# Nanobody variants against an excinuclease ABC C subunit domain protein

The starting design is a 120-residue nanobody that lies across helices, strands and loops of its target, an excinuclease ABC C subunit domain protein from Alphaproteobacteria.

Target: MRNGKQMSYFVYILTNQRNGTLYVGVTNDIARRAWEHREGTGSQFTRKYGVHRLVYAETHDDAEQAIRREKALKEWKRDWKIELIEGANPEWNDLTETLNR

Starting design: EVQLVESGGGLVQPGGSLTLSCAASGSISSSDTMAWYRQAPGKKRELVAGILTEELTTYMDSVKGRFTISRDNAKNSVYLQMNSLRAEDTAVYYCAALVPSDDSPPKKYWGQGTLVTVSS

The two are predicted to dock like this:
């Protein structure tokens, strides 16, 4: 139970494969959002390109901060996003397996 | 700036257990990615485990089921619980933090390392 906090916000990166197409998103429920992308109910872009493997996430306490961060990451060079991913996930494992618990 | 101090390394017999600790100080958020790496003699440094959020962790294949990474945000600390240790786990273990920025590549910070020796 998070006393004094209503929500955490997540800025995340999806891919279709190792070194594949990257999608940056923001959500207040990373487990549900990752499931929606895997089922094809997430977004038109991720459904169209099969981009549903969760390879990176970060937490923010404020919605406006999370949205600003998402917008900043969308403007990043591809190599910078790869550095974020590989900083703790160099094998590009699908992190949704840890969210099931 | 960020400073990382590892502790808890030592000599342990195969099959034994050891807990590594990493205390972080400085300009670090509890939401920043932290990780444990290791480097054995003659080998390159490799990721052992990472924690991106309290719910999102990753492990190298050879340690899955034996090692557990965890975080205590109140103490700004990350831990690596190592069970069922093998000789192949012998290495210097490093704590790392990945601190993102909006207008530059993320900065990676390293501790000085703690030695783990698994030997009969």
């Amino acid at each position: 139970m998070r006393n004094g906090k209503q929500m955490s916000y997540f800025v995340y990166i999806l891919t279709n494969q190792r070194n594949g197409t990257l999608y940056v998103g923001v959500t207040n429920d990373i487990a549900r959002r990752a499931w929606e992308h895997r089922e094809g109910t997430g977004s038109q872009f991720t459904r169209k390109y099969g981009v549903h493997r969760l390879v990176y996430a970060e937490t923010h306490d404020d919605a406006e901060q999370a949205i600003r961060r998402e917008k900043a990451l969308k403007e990043w060079k591809r190599d910078w996003k790869i550095e974020l991913i590989e900083g703790a996930n160099p094998e590009w494992n699908d992190l949704t397996e840890t969210l099931n618990r | 700036e960020v400073q990382l101090v590892e502790s808890g390394g030592g000599l342990v017999q195969p099959g034994g257990s050891l807990t590594l600790s990493c205390a972080a100080s400085g300009s670090i958020s509890s939401s920043d990615t932290m990780a444990w790496y290791r480097q054995a003699p003659g080998k390159k440094r490799e990721l052992v485990a990472g924690i991106l959020t309290e719910e999102l962790t990753t492990y190298m294949d050879s340690v899955k089921g034996r090692f557990t990474i965890s975080r205590d945000n109140a103490k700004n600390s990350v831990y690596l619980q190592m069970n069922s240790l093998r000789a192949e786990d012998t290495a210097v273990y490093y704590c790392a933090a990945l601190v993102p920025s909006d207008d530059s590549p993320p900065k990676k910070y390293w501790g000085q390392g703690t030695l783990v020796t698994v030997s009969s």

In CDR2, Leu52, Thr53 and Leu56 cover a largely hydrophobic patch that includes target Phe10, Tyr56, Leu95 and Leu99. CDR3 reaches target Arg69, Trp76, Trp80 and Leu84, while the framework rests against target Gly87, Ala88 and Pro90. Numbering is sequential along each chain and follows no antibody scheme.

All structures and binding effects here are computed, not measured. Each design is built on the running best, initially the starting design, and only improvements carry forward.

## 1. Positions 57 and 58

The short version for threonine 57 to asparagine with threonine 58 to arginine: worse predicted binding. Both CDR2 threonines only graze the target, near its Leu95. The long, charged arginine may fit poorly there, but neither mutation is tested alone.

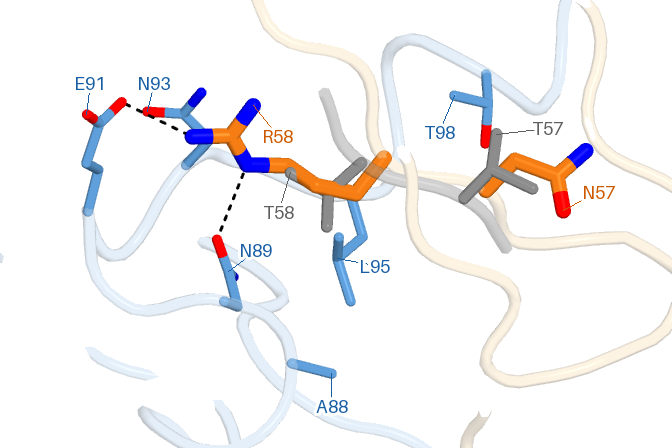
Threonine 57 to asparagine and threonine 58 to arginine near target Asn89, Leu95 and Thr98, with old side chains gray, new ones orange and target residues blue. Throughout, dashed lines are the polar contacts of just the one model drawn; the text counts only contacts that most of the models share.

## 2. Positions 33 and 52

Mutating threonine 33 to glutamate and leucine 52 to valine is predicted to lower binding sharply. Both original residues lean on target Ala88, and Leu52 also meets target Tyr56 and Leu95. An added charge and a shorter side chain could each disrupt this nonpolar packing.

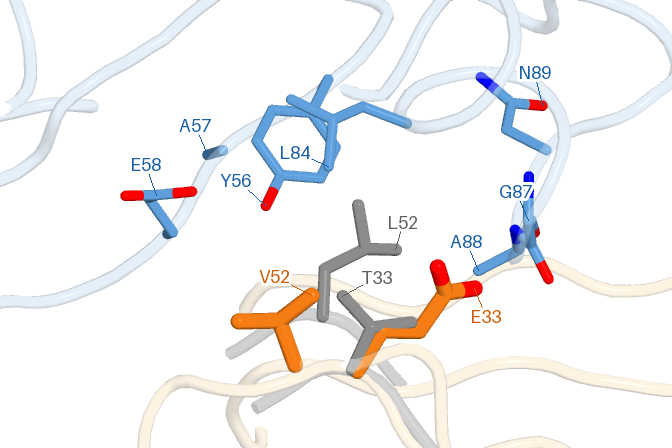
Threonine 33 to glutamate and leucine 52 to valine, overlaid on the earlier pose near target Tyr56 and Ala88.

## 3. Position 52

For the leucine 52 to isoleucine variant, predicted affinity declines steeply. No reliable binding pose emerges. Isoleucine matches leucine in size but branches nearer the backbone, suggesting that the surface formed by target Tyr56, Ala88 and Leu95 selects for shape.

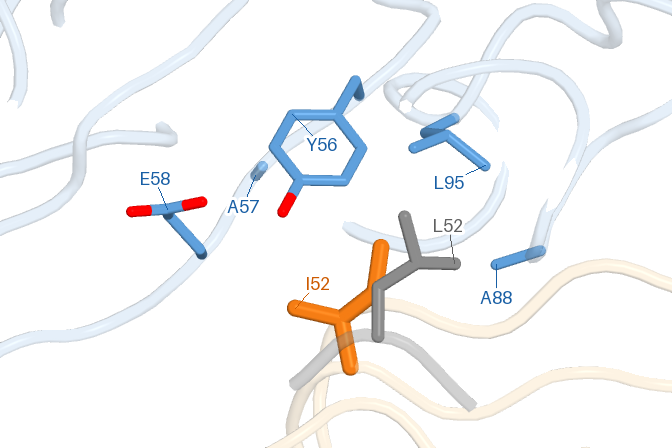
Leucine 52 to isoleucine beside target Tyr56, Ala88 and Leu95.

## 4. Position 105

Following mutation of proline 105 to tyrosine, modelled binding is greatly reduced. The proline ring rests on target Trp80. Tyrosine is bulkier and frees the backbone, so it may crowd this contact or unsettle CDR3.

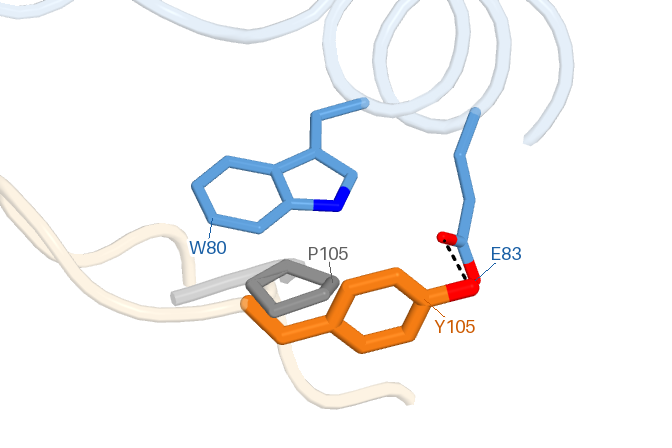
Proline 105 to tyrosine beside target Trp80 and Glu83.

## 5. Position 101

The short version for serine 101 to methionine: binding is predicted to weaken. Ser101 in CDR3 hydrogen bonds to target Arg69 through its backbone. A longer side chain adds nothing to that bond and may hinder the loop's approach.

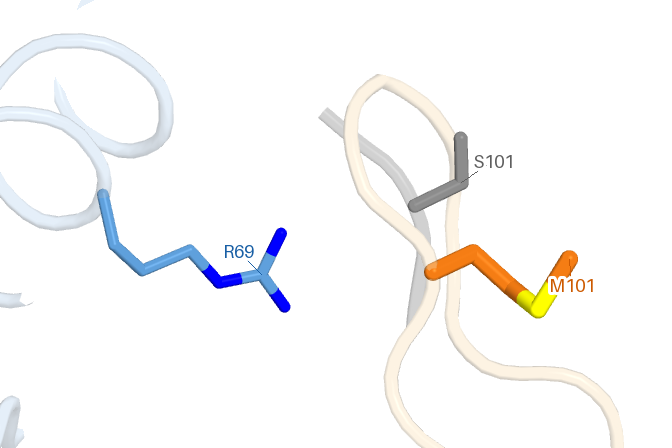
Serine 101 to methionine beside target Arg69.

## 6. Position 56

Changing leucine 56 to glutamine is expected to lower binding substantially. The leucine nestles among target Leu54, Ala57, Leu95 and Leu99. A polar amide would probably have to shed water there, with no side-chain hydrogen bonds to repay the cost.

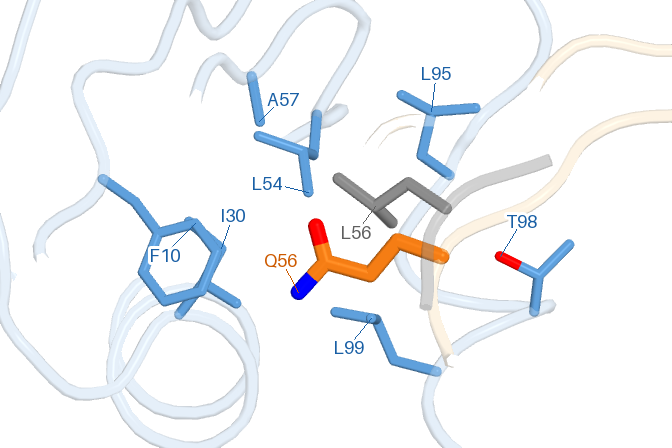
Leucine 56 to glutamine among target Leu54, Ala57, Leu95 and Leu99.

## 7. Position 105

For the proline 105 to asparagine variant, computed affinity drops sharply. The nanobody, previously held against target Trp80, can no longer be placed with confidence. Since both a small and a large replacement fare badly, proline's ring and rigidity probably matter more than size alone.

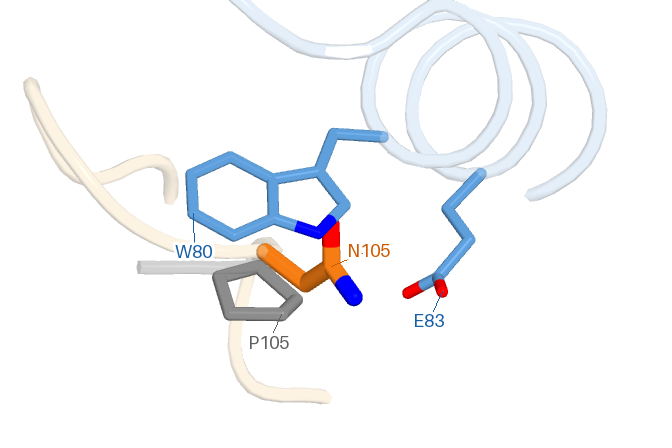
Proline 105 to asparagine, overlaid on the earlier pose near target Trp80 and Glu83.

## 8. Position 55

After glutamate 55 is changed to glycine, predicted binding is reduced. The glutamate only brushes target Ile30, Thr98 and Leu99, so lost contacts explain little. Glycine may instead make CDR2 too flexible.

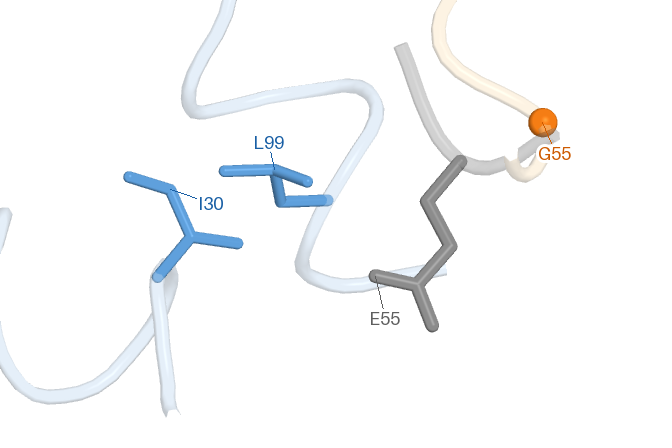
Glutamate 55 to glycine near target Ile30 and Leu99.

## 9. Position 55

The short version for glutamate 55 to isoleucine: no expected change in binding. Isoleucine settles against target Leu99, and gains elsewhere include a backbone hydrogen bond between binder Tyr59 and target Asn93, without net benefit. The charge appears dispensable, and the starting design remains the running best.

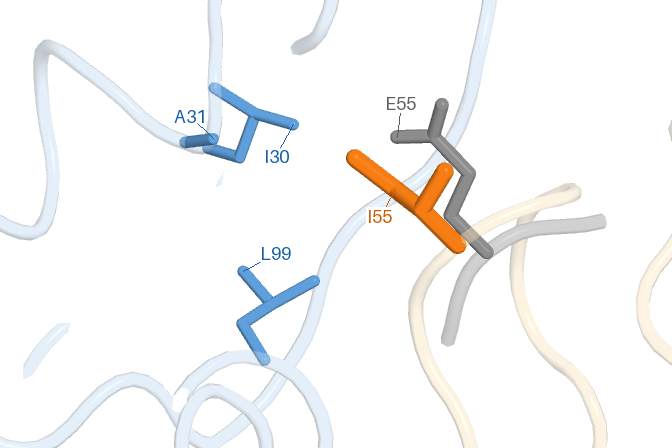
Glutamate 55 to isoleucine near target Ile30, Ala31 and Leu99.

## 10. Position 56

Mutating leucine 56 to asparagine is predicted to weaken binding greatly. Like glutamine, asparagine offers a polar amide to target Leu54, Leu95 and Leu99. Neither amide length suits the patch, which points to polarity as the problem.

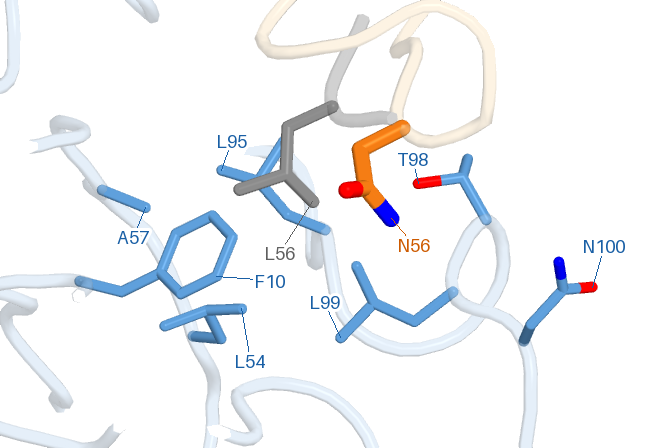
Leucine 56 to asparagine among target Leu54, Leu95 and Leu99.

## 11. Position 101

For the serine 101 to tryptophan variant, modelled affinity declines steeply. Serine's backbone bond to target Arg69 gives way to an uncertain pose. The penalty exceeds methionine's, consistent with limited room for bulk.

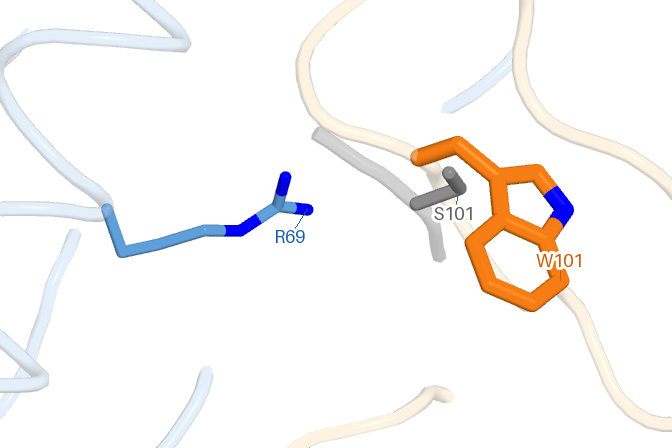
Serine 101 to tryptophan beside target Arg69.

## 12. Position 101

Following mutation of serine 101 to alanine, predicted binding is essentially unaltered. Alanine keeps the backbone hydrogen bond to target Arg69, so smallness seems to matter more than the hydroxyl. The running best retains serine.

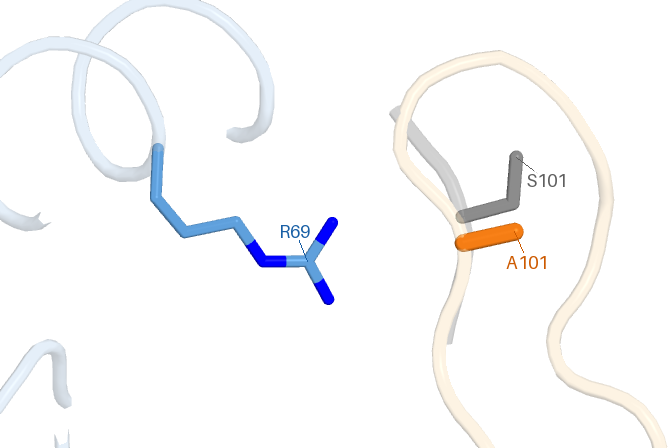
Serine 101 to alanine beside target Arg69.

## 13. Position 56

The short version for leucine 56 to methionine: better predicted binding. Flexible and nonpolar, methionine stays against target Leu54, Leu95 and Leu99 but leaves target Ala57. Binder Thr53 gains a hydrogen bond to target Thr59, binder Glu54 meets target Phe10, and binder Thr57 gains a backbone hydrogen bond with target Thr98.

CDR3 loses some packing, so the benefit may come from CDR2 seating differently. This design becomes the running best.

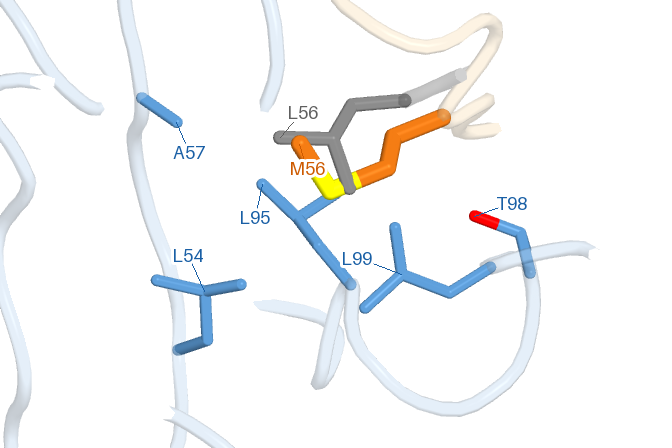
Leucine 56 to methionine among target Leu54, Leu95 and Leu99.

## 14. Position 58

Changing threonine 58 to asparagine is expected to raise binding. In the running best, threonine hydrogen bonds to the backbone of target Ala88 and touches target Asn89. Asparagine keeps both contacts and adds hydrogen bonds to target Asn89 and Asn93.

Its amide, both donor and acceptor, seems to suit this polar loop enough to outweigh packing lost at binder Ser31 and Pro100. Asn58 carries forward with Met56.

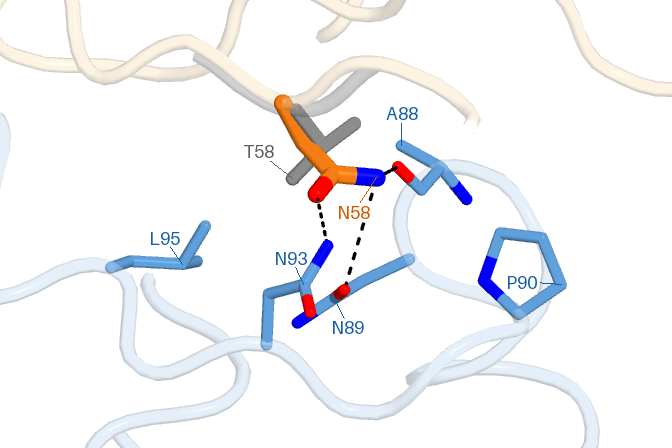
Threonine 58 to asparagine beside target Ala88, Asn89 and Asn93.

## 15. Position 57

For the threonine 57 to lysine variant, predicted affinity holds steady. The backbone bond with target Thr98 disappears, and lysine only skims the surface. Other CDR2 contacts are lost while CDR3 gains packing, perhaps in compensation. Thr57 stays.

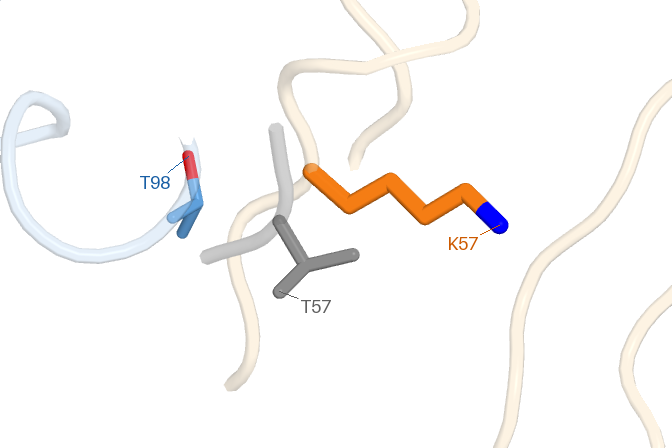
Threonine 57 to lysine beside target Thr98.

## 16. Position 33

After threonine 33 is changed to valine, computed binding is greatly reduced. This CDR1 threonine now makes only glancing contact with target Ala88, which does not explain the loss. Valine has nearly the same shape, so the hydroxyl may help organize the nanobody's own loops.

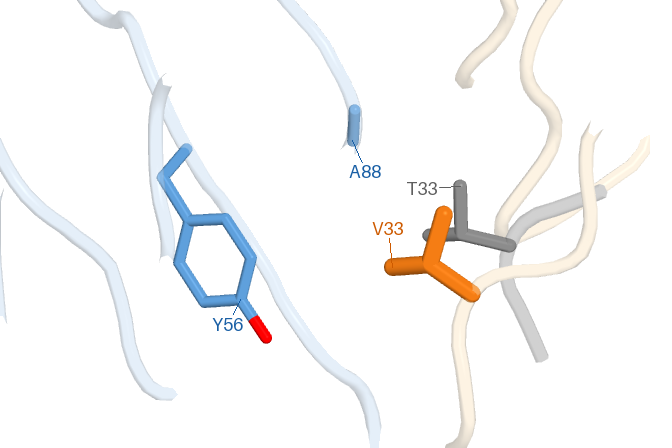
Threonine 33 to valine near target Tyr56 and Ala88.

## 17. Position 58

The short version for asparagine 58 to isoleucine: modelled binding is about the same. Isoleucine trades the hydrogen bonds for packing against target Asn89 and Leu95. Elsewhere, binder Met56 reaches target Ile30, while binder Tyr37 loses its bond to target Gly87. Nonpolar gains may offset the losses, and Asn58 stays.

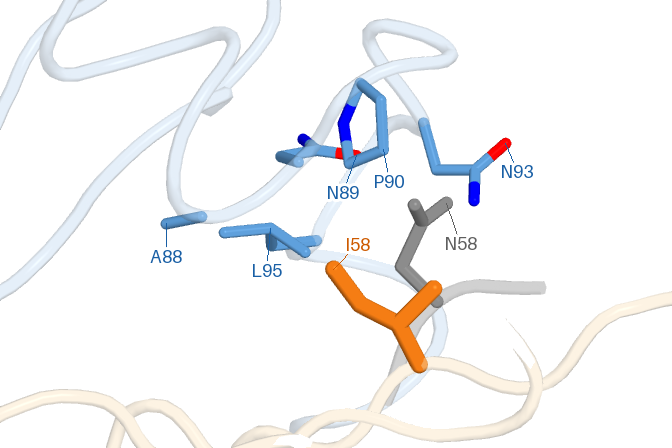
Asparagine 58 to isoleucine beside target Asn89, Asn93 and Leu95.

## 18. Positions 30 and 56

Mutating serine 30 to isoleucine and methionine 56 back to leucine is predicted to raise binding greatly. Ser30 has no lasting contact, whereas isoleucine lies against target Thr59, His60 and Asp61. Binder Ser31 gains hydrogen bonds to target His60 and the backbone of target Thr59.

Binder Leu56 meets target Leu54, Leu95 and Leu99, though the contacts that binder Thr53 and Glu54 gained with methionine disappear. Engaging CDR1 plausibly drives the improvement, but the two mutations are not separated here. Both carry forward.

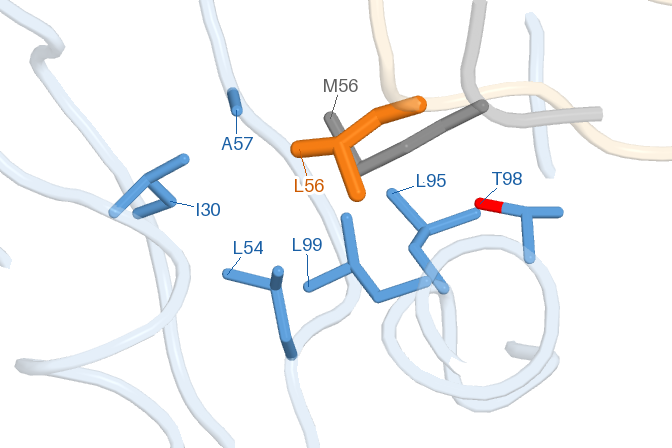
Methionine 56 to leucine among target Leu54, Leu95 and Leu99.

## 19. Position 102

For the aspartate 102 to asparagine variant, modelled affinity holds steady. The salt bridge with target Arg69 becomes a hydrogen bond, while contact with target Ala72 and the backbone bond with target Trp76 persist. A neutral partner seems sufficient, and the running best keeps Asp102.

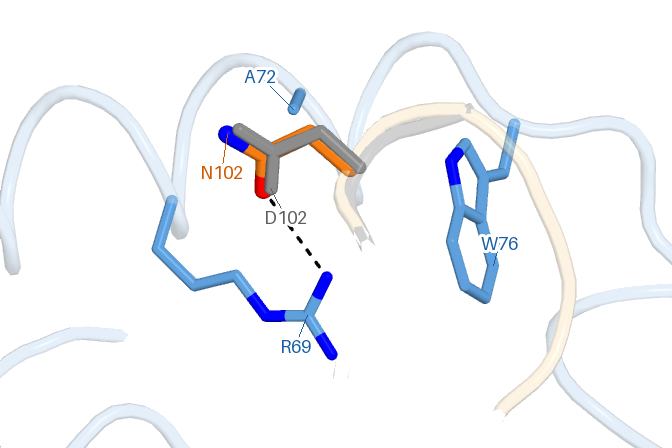
Aspartate 102 to asparagine beside target Arg69, Ala72 and Trp76.

## The best design

Design 18 ranks highest, with far better predicted binding than the start. Its net mutations are serine 30 to isoleucine and threonine 58 to asparagine.

Sequence: EVQLVESGGGLVQPGGSLTLSCAASGSISISDTMAWYRQAPGKKRELVAGILTEELTNYMDSVKGRFTISRDNAKNSVYLQMNSLRAEDTAVYYCAALVPSDDSPPKKYWGQGTLVTVSS

Its interface is modelled with confidence, although binder Asp61 sits near the similarly charged target Glu91.

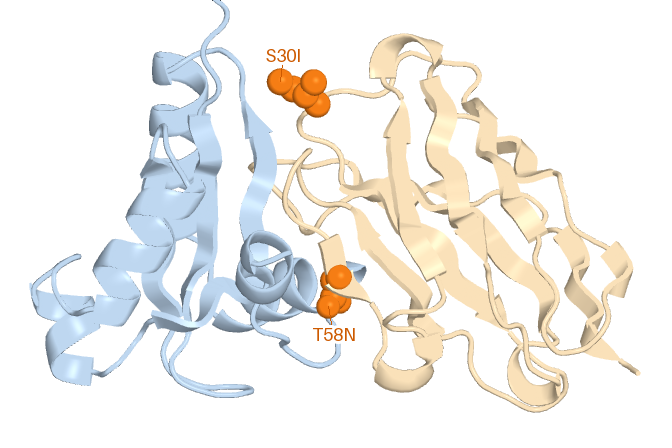
The whole final complex, with the target pale blue, the binder pale orange and the changed side chains, Ile30 and Asn58, as orange spheres.

## What this target wants

The predictions favor a hydrophobic CDR2 core. Binder position 52 prefers leucine over isoleucine against target Tyr56, Ala88 and Leu95. Position 56 needs a nonpolar side chain, leucine or methionine, for the target's leucine cluster.

Around that core, they favor binder Ile30, tested together with Leu56, against target Thr59 to Asp61. Binder Asn58 suits the loop holding target Asn89 and Asn93, although isoleucine does about as well. In CDR3, they favor Pro105 against target Trp80, with serine or alanine at 101 and aspartate or asparagine at 102 facing target Arg69.

On the binder, the predictions argue against amides at 56, bulk at 101, glycine at 55, valine in place of Thr33, and tyrosine or asparagine at 105. They also disfavor the pairs Asn57 with Arg58 and Glu33 with Val52.